The starting design is a nanobody aimed at a molybdopterin oxidoreductase from Spirochaetaceae, possibly a single domain of that protein.

Target sequence: MIAENQRLIKLRTREDELTCIVCPIGCRMRITPEDGDLKVEGNRCKRGEIYAREEFSDPRRIVTATCALTGGEARRLSVKSSSGVPVDQIPRFLNALYELRIPAPVKSGDIIAENLGNSGVDLVSTMTVNAVAK

Starting nanobody: QVQLQESGGGSVQAGGSLRLSCVASGSISGIIITDWYRQAPGKQRELVAGITSSGYTIYGDFVKGRFTISRDNAKNTVYLQMDSLKPEDTAVYYCAALVRLPYGDPTDYWGHGTQVTVSS

Structure prediction before any mutation:
């Protein structure tokens, strides 16, 4: 499910439309880069403006995936990032994630890896997997 | 889950100053925006100030340079410095945070509020 995140990354690196998620109204905003500033149009409130500026300048996304699990009742472990991963670092984050081999048992909520891929963001299990009996 | 705890409220004479603090705990790395809102009795809640994780700030029109929002990342704390206070600033002040979730839309979390009273 990496393709969806990569598509969003491309949209964030240039002039684009952005839907405000600050409230249910969902204002359609346009962000135009200009020398030394950003022009934000279409917002109905001040909170929407700074949301747009934040999303344009430091876009981040929660990453969800599976990684390899050994010795468990399942062969894959469902995981998520502990917070938003900088969009430009997601490929490195995922590469590090796909190299992991996690031994069972694992509990939901366990920190699987700290600062994965030097992102400043941890990887967390979203499932509990018991070890298989000998 | 994010928990927000306000402090620094109290009573002060007109022209005085207060500094409000909002300490965040829990799953705080998903916070996009931290805001201060206020609500006087019988009035609608209104935005006072907001700050993003990258440091962009906004202020309500009534602030007119009197208040300053800031952030100390080491303490997971957002401050509201309130100067030149007027009786019209009397309200309960709430901290709020917009938090990015792994699934679904980002959601708001709210503190319990702290009372600010400005006497003439």
């Amino acid at each position: 499910m990496i393709a969806e995140n990569q598509r969003l990354i491309k949209l964030r690196t240039r002039e684009d439309e952005l839907t405000c998620i600050v409230c249910p109204i969902g204002c359609r905003m346009r962000i135009t880069p200009e020398d030394g500033d950003l022009k934000v149009e279409g917002n109905r409130c001040k909170r929407g403006e700074i949301y747009a500026r934040e999303e344009f300048s430091d876009p981040r996304r929660i990453v969800t995936a599976t990684c390899a699990l050994t010795g468990g009742e399942a062969r894959r472990l469902s995981v998520k990032s502990s917070s938003g991963v900088p969009v430009d670092q997601i490929p490195r984050f995922l590469n590090a994630l796909y190299e992991l081999r996690i031994p069972a048992p694992v509990k939901s909520g366990d920190i699987i890896a700290e600062n994965l891929g030097n992102s400043g963001v941890d990887l967390v299990s979203t499932m509990t997997v018991n070890a298989v009996a000998k | 889950q994010v928990q927000l705890q306000e402090s620094g409220g109290g009573s002060v004479q007109a022209g005085g100053s207060l500094r409000l603090s909002c300490v965040a705990s829990g799953s705080i790395s998903g916070i996009i925006i931290t805001d201060w809102y206020r609500q006087a009795p019988g009035k609608q809640r209104e935005l006072v100030a907001g700050i993003t994780s990258s440091g962009y700030t906004i202020y309500g029109d009534f602030v007119k340079g009197r208040f300053t929002i800031s952030r100390d990342n080491a303490k997971n704390t957002v401050y509201l410095q309130m100067d030149s206070l007027k009786p019209e600033d009397t309200a309960v002040y709430y901290c709020a945070a917009l938090v990015r979730l792994p699934y679904g839309d980002p959601t708001d979390y709210w503190g319990h509020g702290t009372q600010v009273t400005v006497s003439s």

Residues are numbered sequentially along each chain, not by an antibody scheme. All structures and binding changes here come from a model's predictions for each variant, not from measurement.

The nanobody lays CDR1 and CDR2 against a target helix bearing Ile50, Tyr51 and Glu54, while CDR3 reaches neighbouring loops. Its Asp35 and Asp108 form salt bridges with the target's Arg47, its framework Asp61 with Lys46, and its Arg100 with Glu55.

## Round 1: Tyr56

What does Y56G do? In CDR2, Tyr56 lies against the target's Ile50, Arg53, Glu54 and Ser57, hydrogen bonding to the last.

Predicted affinity decreases, and the starting design stays the running best. The model cannot place the variant reliably, probably because glycine leaves nothing to cover this stretch of helix.

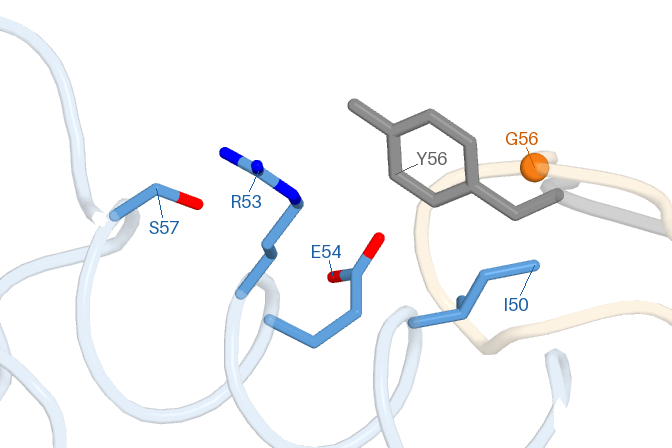
Y56G beside the target's Ile50, Arg53, Glu54 and Ser57, with the old side chain gray, the new one orange and target residues blue. The close-ups each come from a single predicted structure, whose polar contacts are dashed; the description keeps to bonds found in a majority of the models.

## Round 2: Ser53, Tyr56 and Leu98

How do S53N, Y56Q and L98Y fare together? Ser53 hydrogen bonds to the target's Glu54, Tyr56 covers the helix, and CDR3's Leu98 grazes the target's Val22, Arg47 and Tyr51.

Computed binding goes down, so none is kept. No dependable pose emerges. Losing the ring again is a plausible cause, though the other substitutions may contribute.

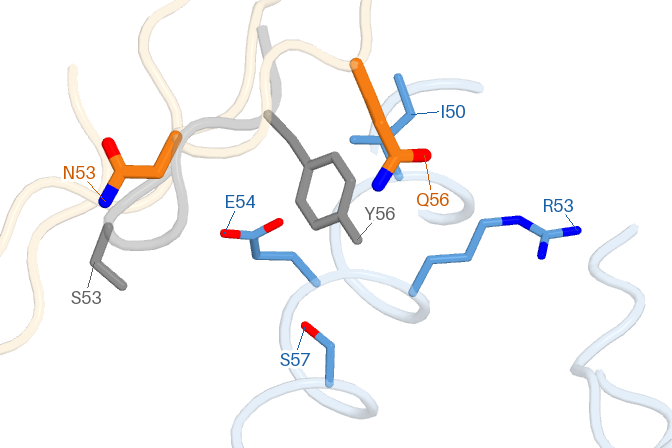
Y56Q and S53N with the target's Ile50, Arg53, Glu54 and Ser57.

## Round 3: Ile32 and Arg100

What follows from I32F and R100N? CDR1's Ile32 rests on the target's Tyr51. CDR3's Arg100 pairs with the target's Glu55 and hydrogen bonds to the Arg60 backbone, though it sits near the like-charged Arg61.

The variant is a poorer predicted binder and is dropped. Its placement is uncertain. Asparagine cannot make the salt bridge, and phenylalanine may crowd the target's Tyr51.

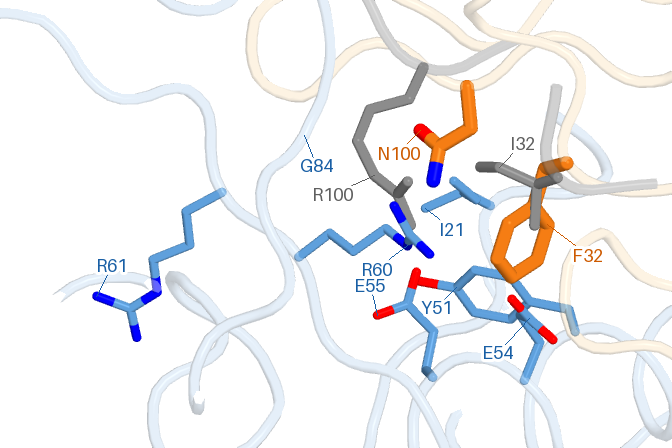
R100N and I32F with target residues including Tyr51, Glu55, Arg60 and Arg61.

## Round 4: Ile33 and Thr52

What happens with I33M and T52M? Ile33 nestles against the target's Ile50 and Tyr51, while Thr52 touches Ile50 and hydrogen bonds to Glu54.

Predicted affinity falls, leaving the running best unchanged. The model settles on no arrangement. Long, flexible methionines may fit worse than compact branched residues, and position 52 loses its hydroxyl.

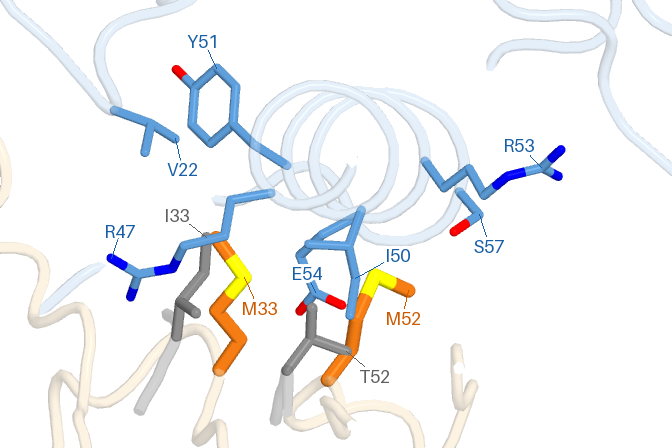
I33M and T52M with target residues including Ile50, Tyr51 and Glu54.

## Round 5: Gly30

What comes of G30N? In CDR1, Gly30 only brushes the target's Ser83.

Predicted affinity rises sharply, and this becomes the running best. Asn30 now sits against Ser83, suggesting that a small polar side chain fills free space beside this loop. A wider resettling may help too: the binder's Leu98 closes on the target's Val22 and Tyr51, and its Arg100 on Gly84, although its Tyr59 loses a backbone hydrogen bond to Lys46.

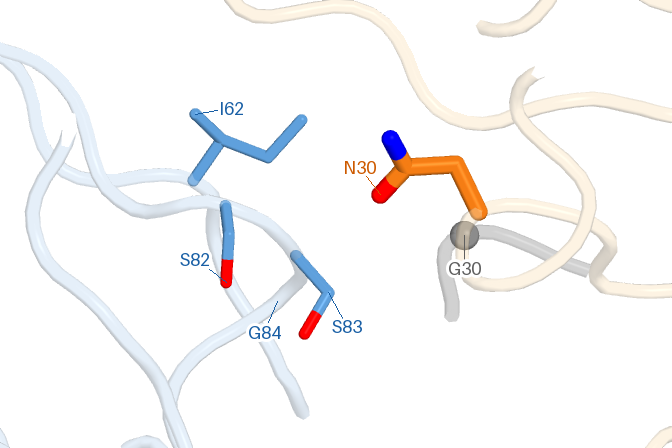
G30N with the target's Ile62, Ser82, Ser83 and Gly84.

## Round 6: Gly50, Ser54 and Ile58

How does the design respond to G50D, S54D and I58K in CDR2? Gly50 skims the target's Ile50, Ser54 hydrogen bonds to Glu54 through both backbone and side chain, and Ile58 leans on Lys46 and Ile50.

Computed binding drops steeply, and all three are discarded. There is no trustworthy pose, but charge could explain it: Asp54 would face the target's Glu54, Lys58 its Lys46, and Asp50 its nonpolar Ile50.

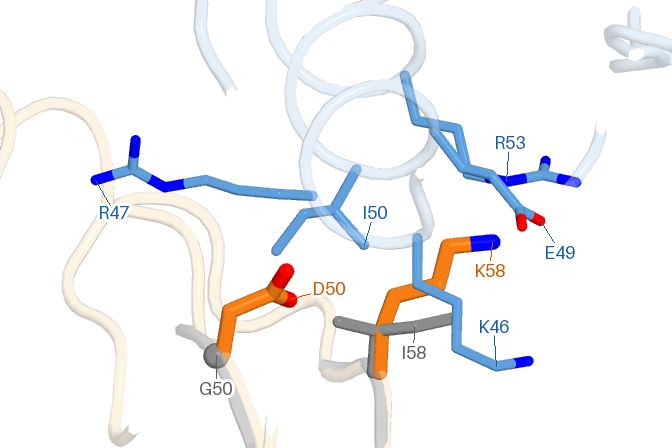
I58K and G50D, overlaid on the earlier pose, with target residues including Lys46, Arg47 and Ile50.

## Round 7: Ile58 and Gly104

What about I58A with G104N? Ile58 contacts the target's Lys46 and Ile50, while CDR3's Gly104 has no lasting contact.

This is a better predicted binder and the new running best. Ala58 keeps both contacts, so a methyl group appears sufficient there, and Asn104 still does not engage the target. The contacts neither explain the gain nor show which substitution supplies it.

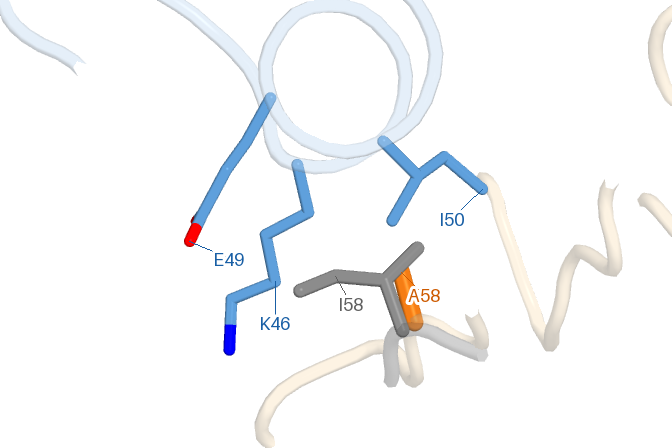
I58A with the target's Lys46, Glu49 and Ile50.

## Round 8: Asp35, Ala58 and Ala97

Where do D35E, A58Y and A97Q lead? Asp35 forms a salt bridge with the target's Arg47, Ala58 meets Lys46 and Ile50, and Ala97 lightly touches Arg47.

The variant is expected to be a much weaker binder and is set aside. The model cannot position it with confidence. Every substitution adds bulk around the target's Lys46 and Arg47, so crowding is plausible.

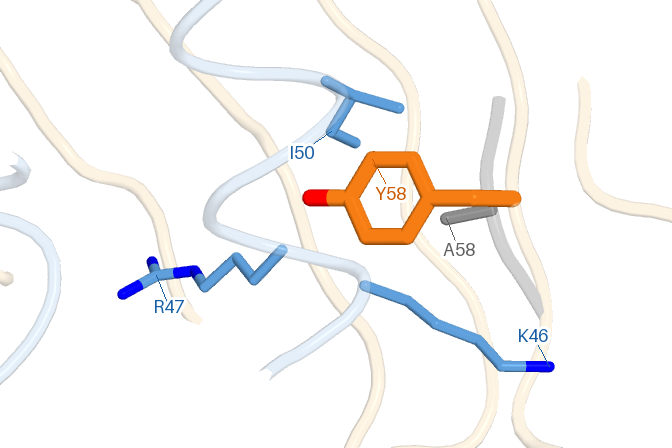
A58Y, overlaid on the earlier pose, with the target's Lys46, Arg47 and Ile50.

## Round 9: Asp35, Ser53 and Asp105

What do D35Y, S53A and D105E bring? Asp35 pairs with the target's Arg47, Ser53 bonds to Glu54, and Asp105 lies against Ile21.

Predicted affinity decreases, and the running best stands. Tyr35 hydrogen bonds to the target's Arg47, Ala53 merely grazes Glu54, and Glu105 retains Ile21. The binder's Tyr37 and Tyr56 gain hydrogen bonds to the target's Arg47 and Arg53, but CDR2 loses some packing. The new bonds apparently cannot make up for that, the salt bridge and the serine hydroxyl.

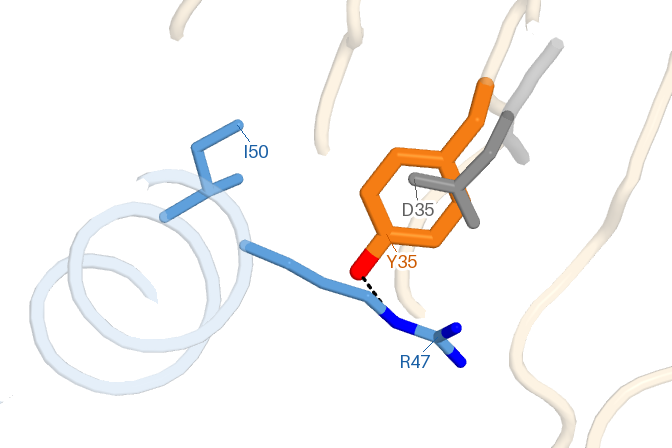
D35Y with the target's Arg47 and Ile50.

## Round 10: Ser53, Ser54 and Tyr56

How do S53G, S54R and Y56V play out? Both serines hydrogen bond to the target's Glu54, and Tyr56 spans the helix from Ile50 to Ser57.

Computed binding goes far down, and nothing is retained. The pose is unresolved. Arginine could in principle pair with Glu54, but losing two hydroxyls and the ring probably costs more.

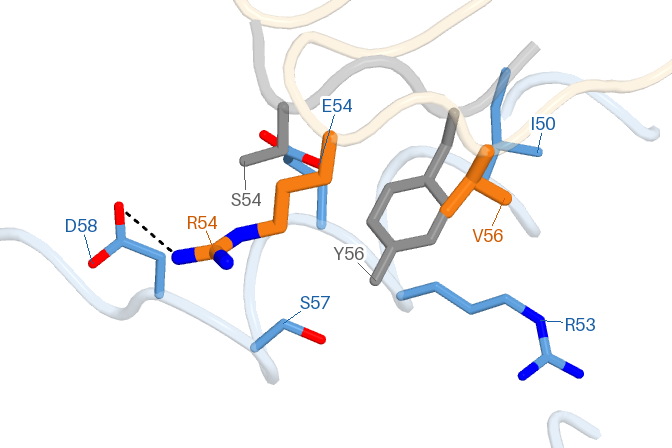
S54R and Y56V with target residues including Ile50, Arg53, Glu54 and Ser57.

## Round 11: Ser53, Tyr59 and Asp108

What is the effect of S53E, Y59R and D108E? Ser53 bonds to the target's Glu54, Tyr59 brushes Lys46, and Asp108 pairs with Arg47.

Predicted affinity falls heavily, so the running best holds. No reliable complex is modelled. The first two substitutions would bring like charges together, and the longer Glu108 may misalign its salt bridge.

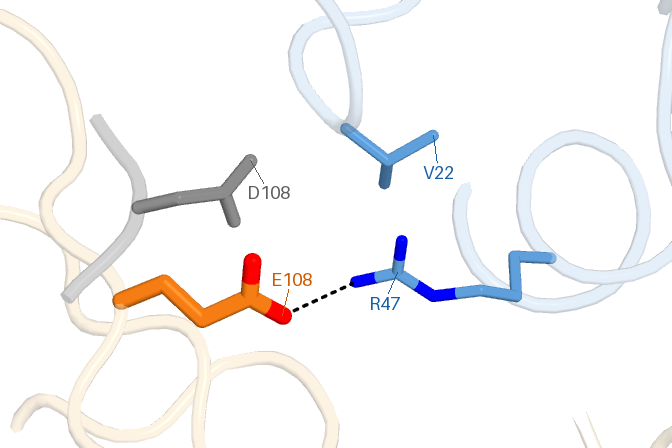
D108E with the target's Val22 and Arg47.

## Round 12: Tyr56 and Pro102

What results from Y56E and P102L? Tyr56 covers the target's helix, including Glu54, and Pro102 rests against its Ile62.

The pair gives a far poorer predicted binder and is not kept. Its position is unclear. Glutamate replaces the ring with a negative charge near the target's Glu54, and removing proline may loosen CDR3.

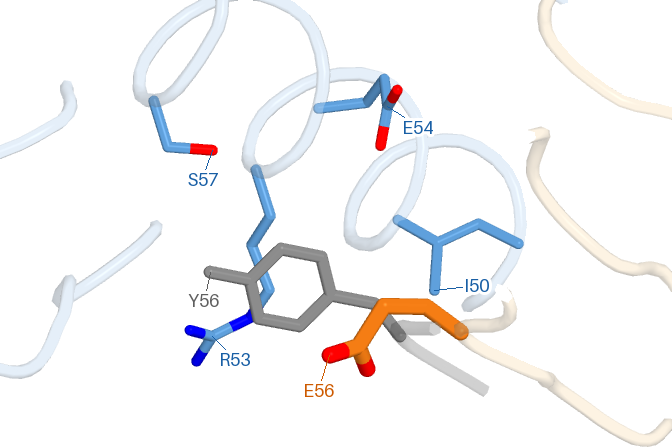
Y56E with the target's Ile50, Arg53, Glu54 and Ser57.

## Round 13: Ala97

What does A97R do alone? At the base of CDR3, Ala97 makes only glancing contact with the target's Arg47.

Predicted affinity decreases greatly, and alanine stays. With no credible pose, the reason is uncertain. A long side chain may disturb the base of the loop, which also fits the glutamine of round 8; repulsion from the target's Arg47 could add to this.

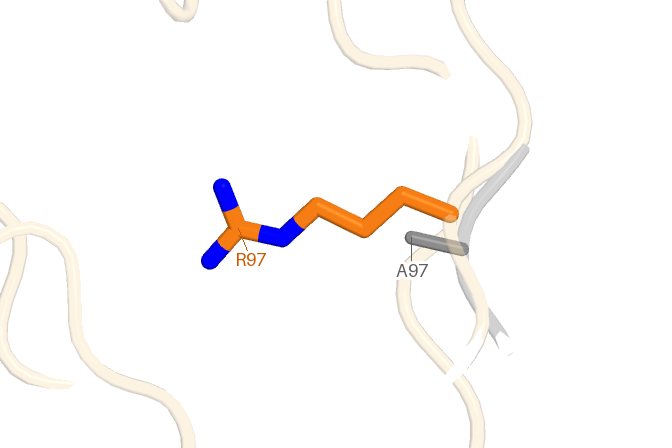
A97R, with no target residue near enough to be drawn.

## Round 14: Thr52 and Ser53

How do T52Y and S53Q turn out? Both original residues hydrogen bond to the target's Glu54, and Thr52 also touches its Ile50.

Computed binding goes down markedly, and both are dropped. The model finds no convincing fit. The replacements can donate hydrogen bonds, but are probably too long to preserve the close approach to Glu54.

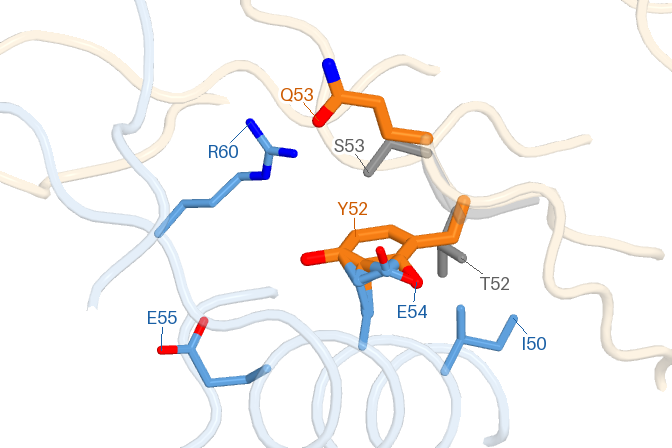
T52Y and S53Q with the target's Ile50, Glu54, Glu55 and Arg60.

## Round 15: Tyr56, Leu101 and Pro106

What happens with Y56F, L101T and P106G? Tyr56 lies across the target's Ile50, Arg53, Glu54 and Ser57, by now without its original hydrogen bond. Leu101 grazes the target's Ile62, and Pro106 has no persistent contact.

Predicted affinity increases, making this the running best. Phe56 keeps all four contacts, suggesting that the ring matters more than the hydroxyl. Thr101 and Gly106 only skim the target's Ile62 and Ile21.

CDR3 also rearranges, possibly freed by the glycine. Asn104 now meets the target's Arg61 and hydrogen bonds to the Ile62 backbone. Meanwhile the binder's Leu98, Pro102 and Tyr103 lose packing against the target's Tyr51, Ile62 and Thr64, and its Arg100 approaches the like-charged Arg61. No single substitution can be credited.

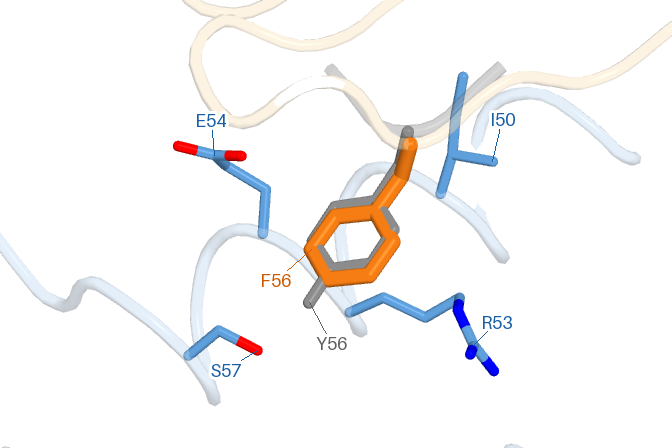
Y56F with the target's Ile50, Arg53, Glu54 and Ser57.

## What the predictions favor

The best design overall carries G30N, Y56F, I58A, L101T, G104N and P106G. It is expected to be a much stronger binder than the start, with moderate confidence in the modelled interface.

Final nanobody: QVQLQESGGGSVQAGGSLRLSCVASGSISNIIITDWYRQAPGKQRELVAGITSSGFTAYGDFVKGRFTISRDNAKNTVYLQMDSLKPEDTAVYYCAALVRTPYNDGTDYWGHGTQVTVSS

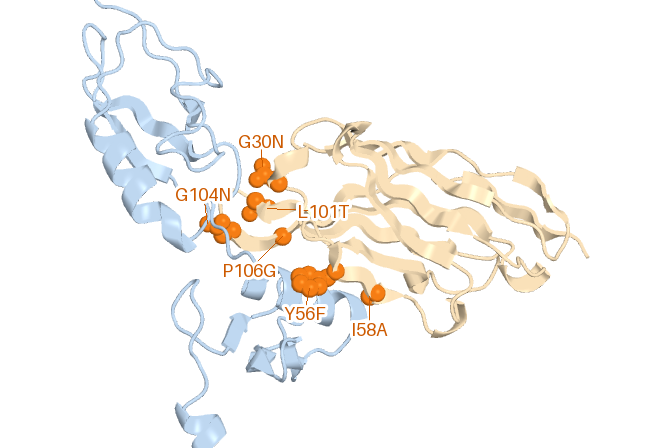
The final complex, with the target pale blue, the binder pale orange and side chains that differ from the start as orange spheres.

Along the target's helix, the predictions favor an aromatic ring at binder position 56, short hydroxyl side chains at 52 to 54 around the target's Glu54, and isoleucines at 32 and 33 against its Tyr51 and Ile50. They retain complementary charges: binder Asp35 and Asp108 for the target's Arg47, Asp61 for Lys46, and Arg100 for Glu55. Binder Asn30 suits the target's Ser82 and Ser83, ending with a hydrogen bond to the Ser82 backbone, while Asn104 bonds to the backbone of its Ile62.

The predictions disfavor losing the ring at binder position 56, adding long side chains at 52, 58 or 97, and placing like charges opposite the target's Glu54, Lys46 or Arg47. Only positions 30, 56 and 97 are tested alone, so the other preferences are more tentative.